Side-chain replacements in an antibody Fv modelled against an ATPase

The target is an ATPase from Alphaproteobacteria: MTKPQQVYVTYIQTDIDSLWAALTEPDETVNYFFGTKLVSGMKKGDKISFDMEDGNATIQGEVLENTPKSKFAYTFRGNKINDDSDQREPHSRVTYELEETENAVKFTLIHDEFEDENITFASVSGGWPIVLSGLKTYLETGKSLNM

The starting Fv, numbered sequentially along each chain, is: VH: QVQLVQSGAEVKKPGASVKVSCKASGYTFTVHLMSWVRQAPGQGLEWMGVIYLLLLTEYAQKLQGRVTMTTDTSTSTAYMELRSLRSDDTAVYYCARYRKRSLDVWGQGTTVTVSS VL: DIQMTQSPSSLSASVGDRVTITCRASEDISNYLSWYQQKPGKAPKLLIYAADKLQTGVPSRFSGSGSGTDFTLTISSLQPEDFATYYCQQGYSGLTFGQGTKLEIK

Here is the predicted structure of the unmutated complex.
Amino acid sequence: MTKPQQVYVTYIQTDIDSLWAALTEPDETVNYFFGTKLVSGMKKGDKISFDMEDGNATIQGEVLENTPKSKFAYTFRGNKINDDSDQREPHSRVTYELEETENAVKFTLIHDEFEDENITFASVSGGWPIVLSGLKTYLETGKSLNM
Amino acid sequence: QVQLVQSGAEVKKPGASVKVSCKASGYTFTVHLMSWVRQAPGQGLEWMGVIYLLLLTEYAQKLQGRVTMTTDTSTSTAYMELRSLRSDDTAVYYCARYRKRSLDVWGQGTTVTVSS
Amino acid sequence: DIQMTQSPSSLSASVGDRVTITCRASEDISNYLSWYQQKPGKAPKLLIYAADKLQTGVPSRFSGSGSGTDFTLTISSLQPEDFATYYCQQGYSGLTFGQGTKLEIK
């Protein structure tokens, strides 16, 4: 039986080191990931979040894999704005896969392990294309995508 | 200059739905969050919810199941849809930009009247 | 849920008066408190954020203070255009507004 998933593939005119840095460094993610900074110890089992400028951690999860310049995976849950509640949606999983080609880097983003096609599934299907377009623009031009 | 311009007033019957639009200009739409607030006649301000990064949403608990907030990034427009309308949903509905835990820019308001 | 209680519910004052409005949170909200001004038929306008920081374009006669549970908005010398309803708002957990304080001409 197949759980819902989303798969995004893009080819970016960059090198593997630059793409890896853009994906994993806090000062890089602000340029394409809705203005947020990635915050994590980056080791398997460490917490991970994407923090807004006010320090609010709006996505939170746990690092599942970190194979430098090849694969990075983490669990994903949308955090409510300023929320202390015990009620949580189930975690899903995000996986980044990087593969060098002759002239570019193939970047695959997989968001899977959804229980069903819930509100979060629908939301991120609109949000991931914005992130991926911003990432490609940033790496190829040095500028954030201005929409 | 930052602006939020909302759609016009609506009159609805109980049980219907309303969808209010909010067009943003003067800032990068996808970097800042959009919240919705309503105000019943003679009453205070009531937060309804927010749409934030990756277009994730959070709604006030009393409205959960009846409200949907969406965006169209190609037109920098936010939408709030409230379904199964009741007479106590009569209010002015505002969009407002969420920033630094505050609502720093507000639309002009959209009056929604629910009457039989 | 964090409850926000404003005092007084209404207040009469004259031009030139110093006016103080208070807001009490049901639990510690650090400095995540904002103040808004609303005139009849108009959208609210942000005055103060982070308890004591003045929003751009707001006159310096407005000031905010407090932290934790008790917060104050002060207008140092009331002007004719300051007669309005004032709301506080916490941004610590969700968003909750106070019930409002109506400031009227004496």

All structures and binding outcomes here are computed predictions rather than measurements.

The first mutant, VH leucine 55 to valine, is predicted to fall far below the reference, meaning the best design so far. Leu55 lies against target Ser123 and Gly126, its backbone hydrogen-bonded to Ser123. With valine the Fv sits differently, and the residue only grazes target Thr58, Gly78 and Asn79.

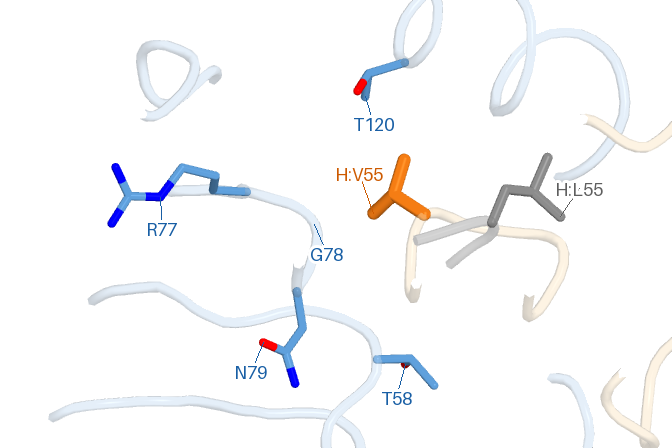
VH leucine 55 (gray, overlaid on the new pose) to valine (orange), with target Thr58, Gly78 and Asn79 (blue). Throughout, dashed lines are the polar contacts of just the one model drawn; the text follows the consensus of the predictions, so the two can differ.

The mutant combining VH leucine 56 to proline and glutamate 58 to aspartate gains predicted affinity. Leu56 touches only target Thr120, whereas Pro56 also meets Ile119 and Ser123 and makes a backbone hydrogen bond to Lys80. VH Asp58 adds a salt bridge to target Lys80 and bonds to the backbone of Asn82 instead of Ile81. Either replacement could be responsible, and both enter the reference.

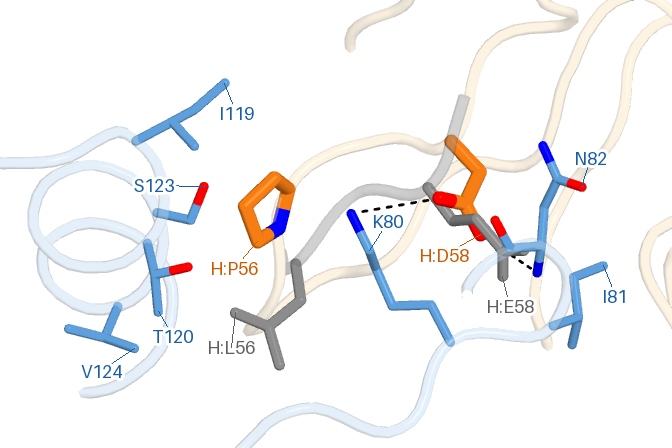
VH leucine 56 to proline and glutamate 58 to aspartate, with target Lys80, Asn82 and Thr120.

Predicted binding by the VH threonine 30 to isoleucine mutant resembles that of the reference. Isoleucine keeps target Phe34 and reaches Ile130 and Met147, but VH Thr73 loses Met147, perhaps offsetting the gain. Threonine stays.

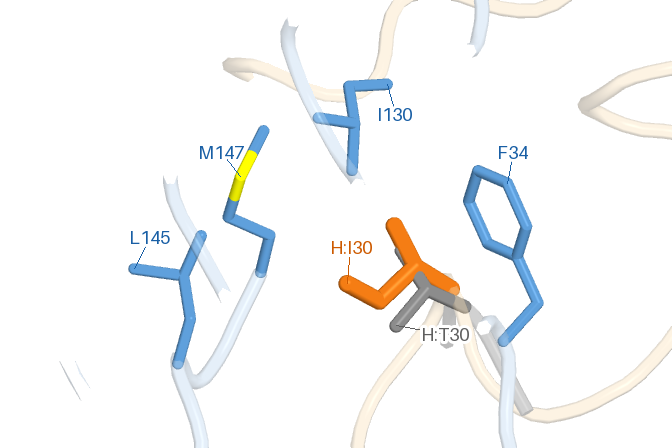
VH threonine 30 to isoleucine, with target Phe34, Ile130 and Met147.

VH leucine 53 to asparagine is expected to improve binding. Both residues rest on target Phe34, so the local contacts do not explain why. Elsewhere, VH Thr28 gains a hydrogen bond to target Asn146, which may contribute, while VH Val31 leaves Phe34. Asn53 joins the reference.

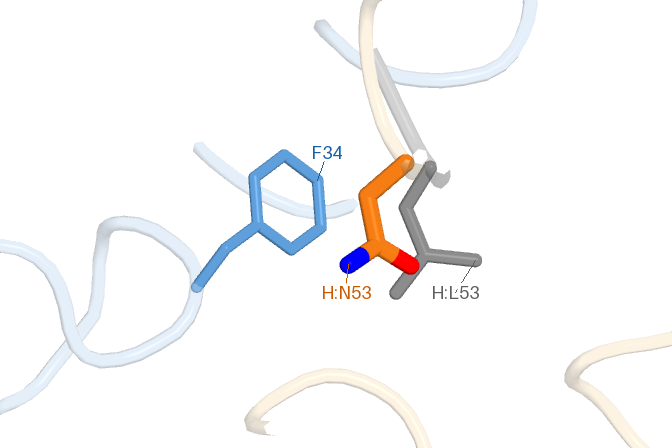
VH leucine 53 to asparagine, with target Phe34.

According to the structural model, VH phenylalanine 29 to tyrosine with arginine 101 to leucine greatly decreases binding. In the reference, Phe29 shares a backbone hydrogen bond with target Met147, and Arg101 forms a salt bridge with target Asp54. Leucine cannot pair with that charge, but the mutant cannot be placed reliably, leaving the cause uncertain.

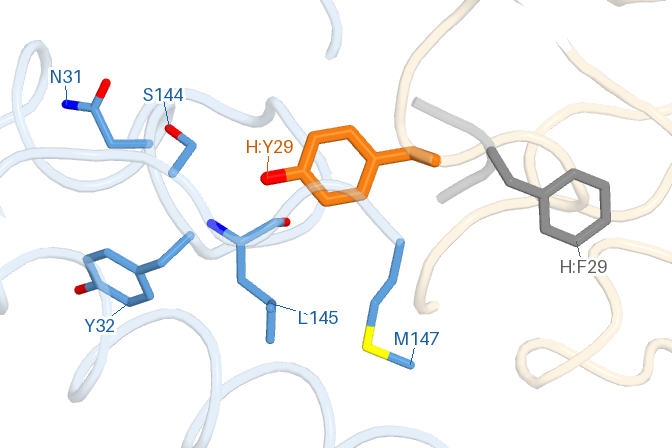
VH phenylalanine 29 to tyrosine, overlaid on the reference pose, with target Tyr32 and Met147.

Against the reference, VH leucine 55 to glycine with proline 56 to isoleucine is predicted to underperform badly. Leu55 by now lies against target Thr58, Phe76, Gly78 and Lys80, whereas glycine offers only a backbone hydrogen bond to Ser123. VH Ile56 takes over target Phe76 and Gly78 and abandons proline's helix contacts, suggesting that the binder's loop slips out of register.

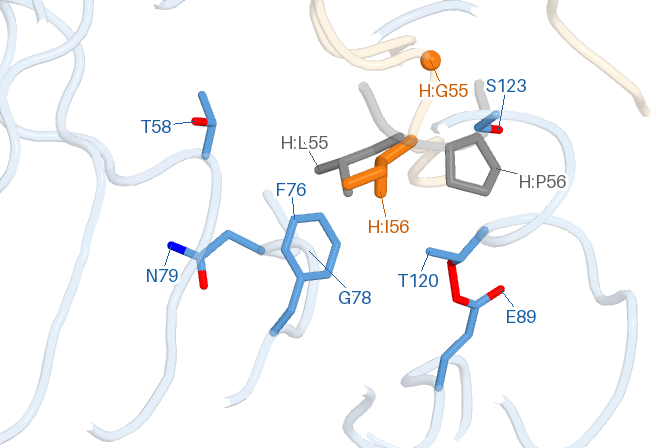
VH leucine 55 to glycine and proline 56 to isoleucine, with target Phe76, Gly78 and Ser123.

The mutant pairing VH leucine 54 to tyrosine with leucine 55 to isoleucine loses much predicted affinity. Leu54 nestles among target Phe33, Phe34, Phe76, Val124, Gly127 and Trp128. Tyrosine keeps Phe34 and Gly127 but shifts toward Gly126 and Ile130, possibly being too large for this pocket. VH Ile55 retains only target Thr58 and may share the blame.

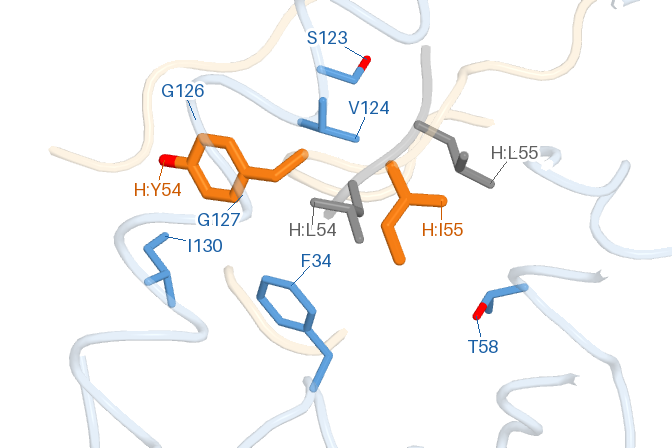
VH leucine 54 to tyrosine and leucine 55 to isoleucine, with target Phe34, Thr58 and Ile130.

With VH tyrosine 52 to glutamate and tyrosine 98 to methionine, predicted binding trails far behind the reference. Tyr52 leans on target Lys80 and hydrogen-bonds to the backbone of Ile81, a residue that VH Tyr98 also touches. No dependable pose emerges, perhaps because that target loop loses its aromatic support.

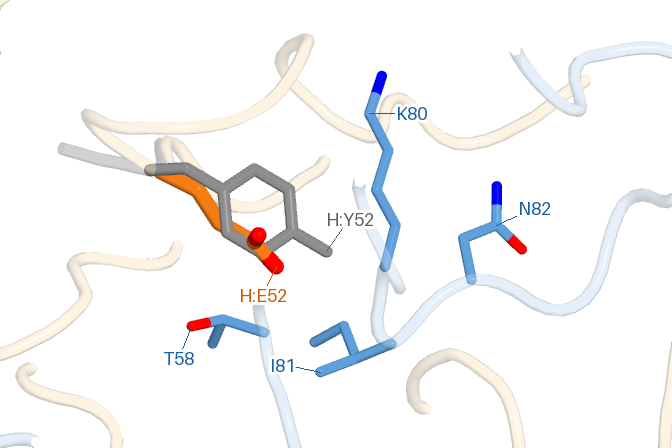
VH tyrosine 52 to glutamate, overlaid on the reference pose, with target Lys80 and Ile81.

VH proline 56 to arginine with VL glycine 94 to lysine is expected to weaken binding severely. Pro56 sits against target Lys80, Ile119, Thr120 and Ser123, and VL Gly94 bonds backbone to backbone with target Ile81. Long cationic side chains might crowd these sites or repel Lys80, though the mutant's placement is too uncertain to tell.

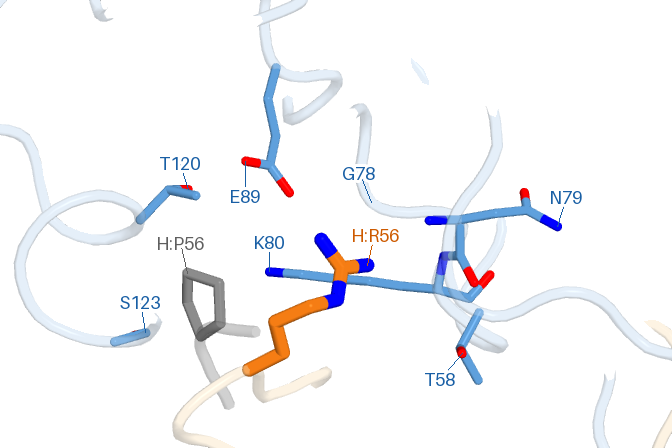
VH proline 56 to arginine, overlaid on the reference pose, with target Lys80, Thr120 and Ser123.

In the model, VH threonine 57 to proline leaves binding essentially unaffected. Either residue merely brushes target Lys80, which probably explains the tolerance. Threonine is kept.

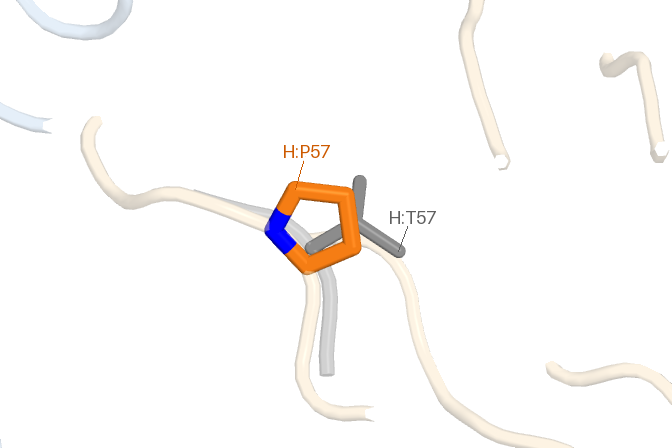
VH threonine 57 to proline, with no target residue near enough to draw.

VH leucine 54 to serine is predicted to perform far worse than the reference. A small polar side chain presumably cannot replace leucine in the hydrophobic pocket around target Phe33, Phe76 and Trp128, and the model finds no convincing complex. This single replacement isolates the importance of VH position 54.

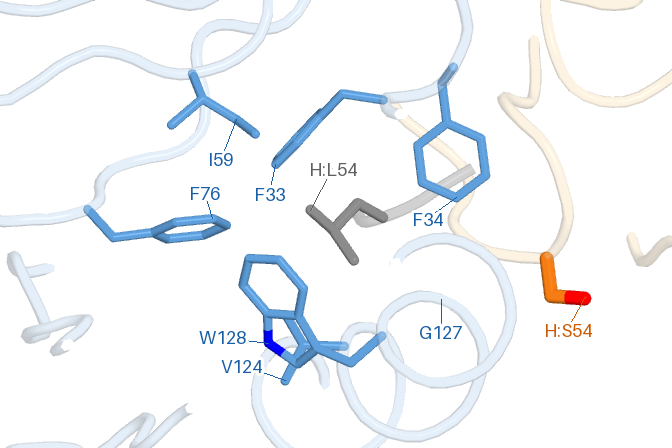
VH leucine 54 to serine, overlaid on the reference pose, with target Phe33, Phe76 and Trp128.

The VH aspartate 58 to tyrosine mutant suffers a large loss of predicted affinity. Aspartate's salt bridge to target Lys80 and hydrogen bond to the Asn82 backbone disappear, and tyrosine only skims Ile81 and Asn82. A bulky neutral ring seems ill suited to this loop.

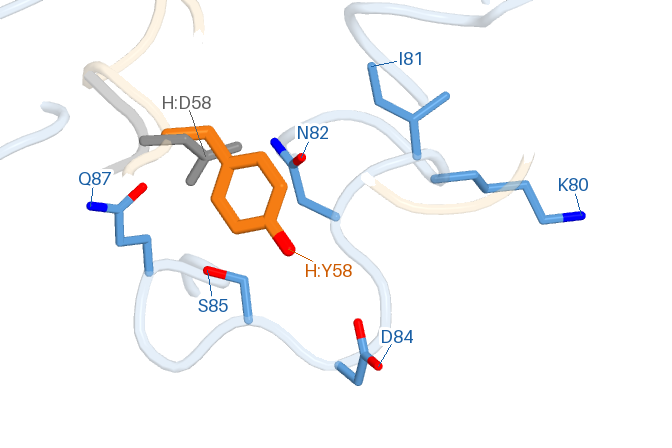
VH aspartate 58 to tyrosine, with target Lys80, Ile81 and Asn82.

With VH valine 50 to isoleucine and arginine 101 to glutamine, computed binding stays close to the reference. Isoleucine, like valine, touches target Ile81. Glutamine trades arginine's salt bridge with target Asp54 for a hydrogen bond, suggesting that a neutral polar partner can suffice. Neither replacement is retained.

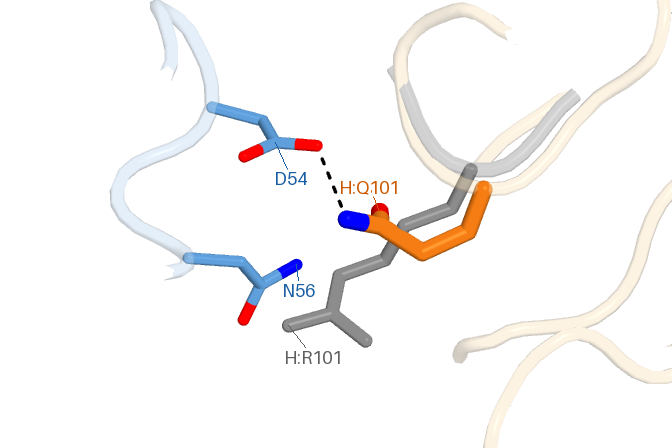
VH arginine 101 to glutamine, with target Asp54 and Asn56.

VH leucine 55 to lysine is expected to weaken binding sharply. The mutant has no trustworthy pose, but lysine in leucine's place would bring a positive charge beside target Phe76 and Lys80, probably an unfavorable setting.

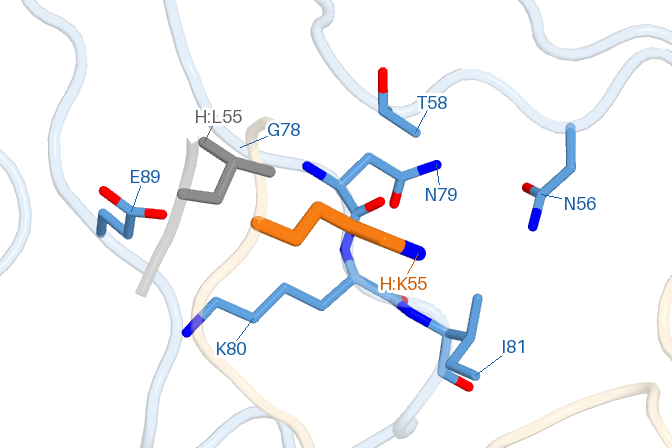
VH leucine 55 to lysine, overlaid on the reference pose, with target Thr58, Gly78 and Lys80.

According to the model, VH valine 31 to aspartate with aspartate 58 to asparagine strongly decreases binding. The former puts a charge where valine touches target Gly35, and the latter removes the charge paired with target Lys80. The complex is not reliably modelled, and the two effects cannot be separated.

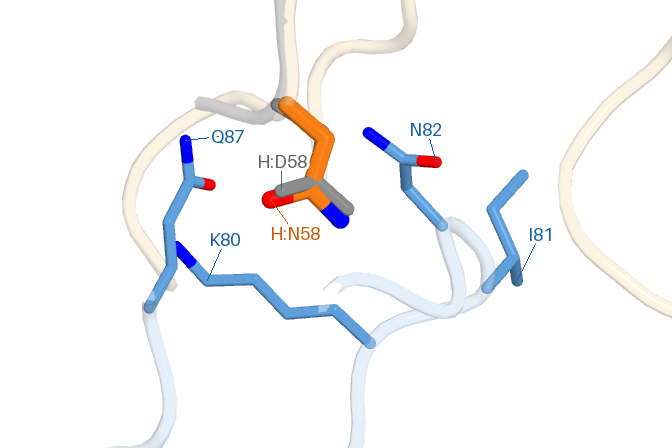
VH aspartate 58 to asparagine, overlaid on the reference pose, with target Lys80 and Asn82.

The mutant carrying VH leucine 33 to tyrosine and leucine 55 to serine is predicted to underperform the reference. Tyr33 firms up a marginal contact with target Met52 and hydrogen-bonds to Thr58. VH Ser55 keeps target Gly78 and bonds to the Asn79 backbone, but gives up Thr58, Phe76 and Lys80. The lost packing may outweigh the new polar contacts.

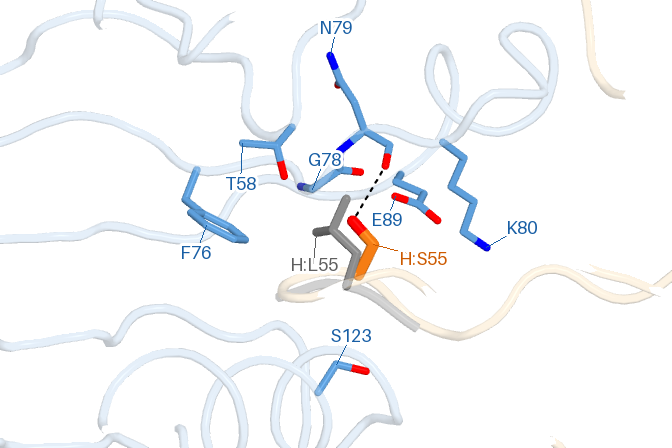
VH leucine 55 to serine, with target Phe76, Gly78 and Asn79.

The mutant combining VH asparagine 53 to phenylalanine and leucine 55 to valine gains predicted affinity and becomes the reference. Phe53 stays on target Phe34, now ring against ring, while VH Val55 keeps target Phe76 and Gly78 but releases Thr58 and Lys80. VH Tyr52 picks up target Thr58, and VH Leu54 gains a backbone hydrogen bond with target Val124. Since the same valine fares very poorly in the starting design, its effect apparently depends on its neighbors.

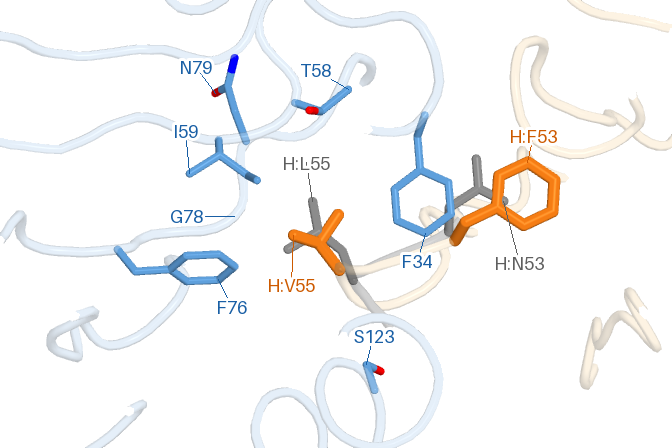
VH asparagine 53 to phenylalanine and leucine 55 to valine, with target Phe34, Phe76 and Gly78.

This mutant is the best design overall, with a confidently modelled interface and far better predicted binding than the start. It carries VH Phe53, Val55, Pro56 and Asp58: VH: QVQLVQSGAEVKKPGASVKVSCKASGYTFTVHLMSWVRQAPGQGLEWMGVIYFLVPTDYAQKLQGRVTMTTDTSTSTAYMELRSLRSDDTAVYYCARYRKRSLDVWGQGTTVTVSS VL: DIQMTQSPSSLSASVGDRVTITCRASEDISNYLSWYQQKPGKAPKLLIYAADKLQTGVPSRFSGSGSGTDFTLTISSLQPEDFATYYCQQGYSGLTFGQGTKLEIK

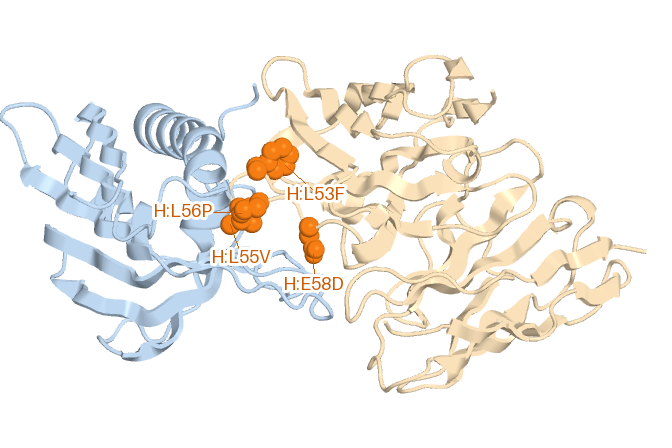
The final complex, with the target pale blue, the binder pale orange and side chains differing from the start as orange spheres.

The predictions favor an interface carried by CDR-H2. VH position 54 calls for leucine in the target's aromatic pocket, and VH 55 for an aliphatic residue against target Phe76 and Gly78, its best size depending on context. VH 53 accepts asparagine or, alongside Val55, phenylalanine. VH Pro56 against the target helix and a short acidic VH Asp58 beside target Lys80 and Asn82 are favored as a pair.

Around this core, the best-predicted designs keep VH Tyr52, VH Tyr98 and VL Gly94 at target Ile81, and a polar partner for target Asp54 at VH 101. The predictions argue against serine at VH 54, lysine at VH 55 and tyrosine at VH 58. On the weaker evidence of paired replacements, they also disfavor tyrosine at VH 54, glycine or serine at VH 55, and isoleucine or arginine at VH 56.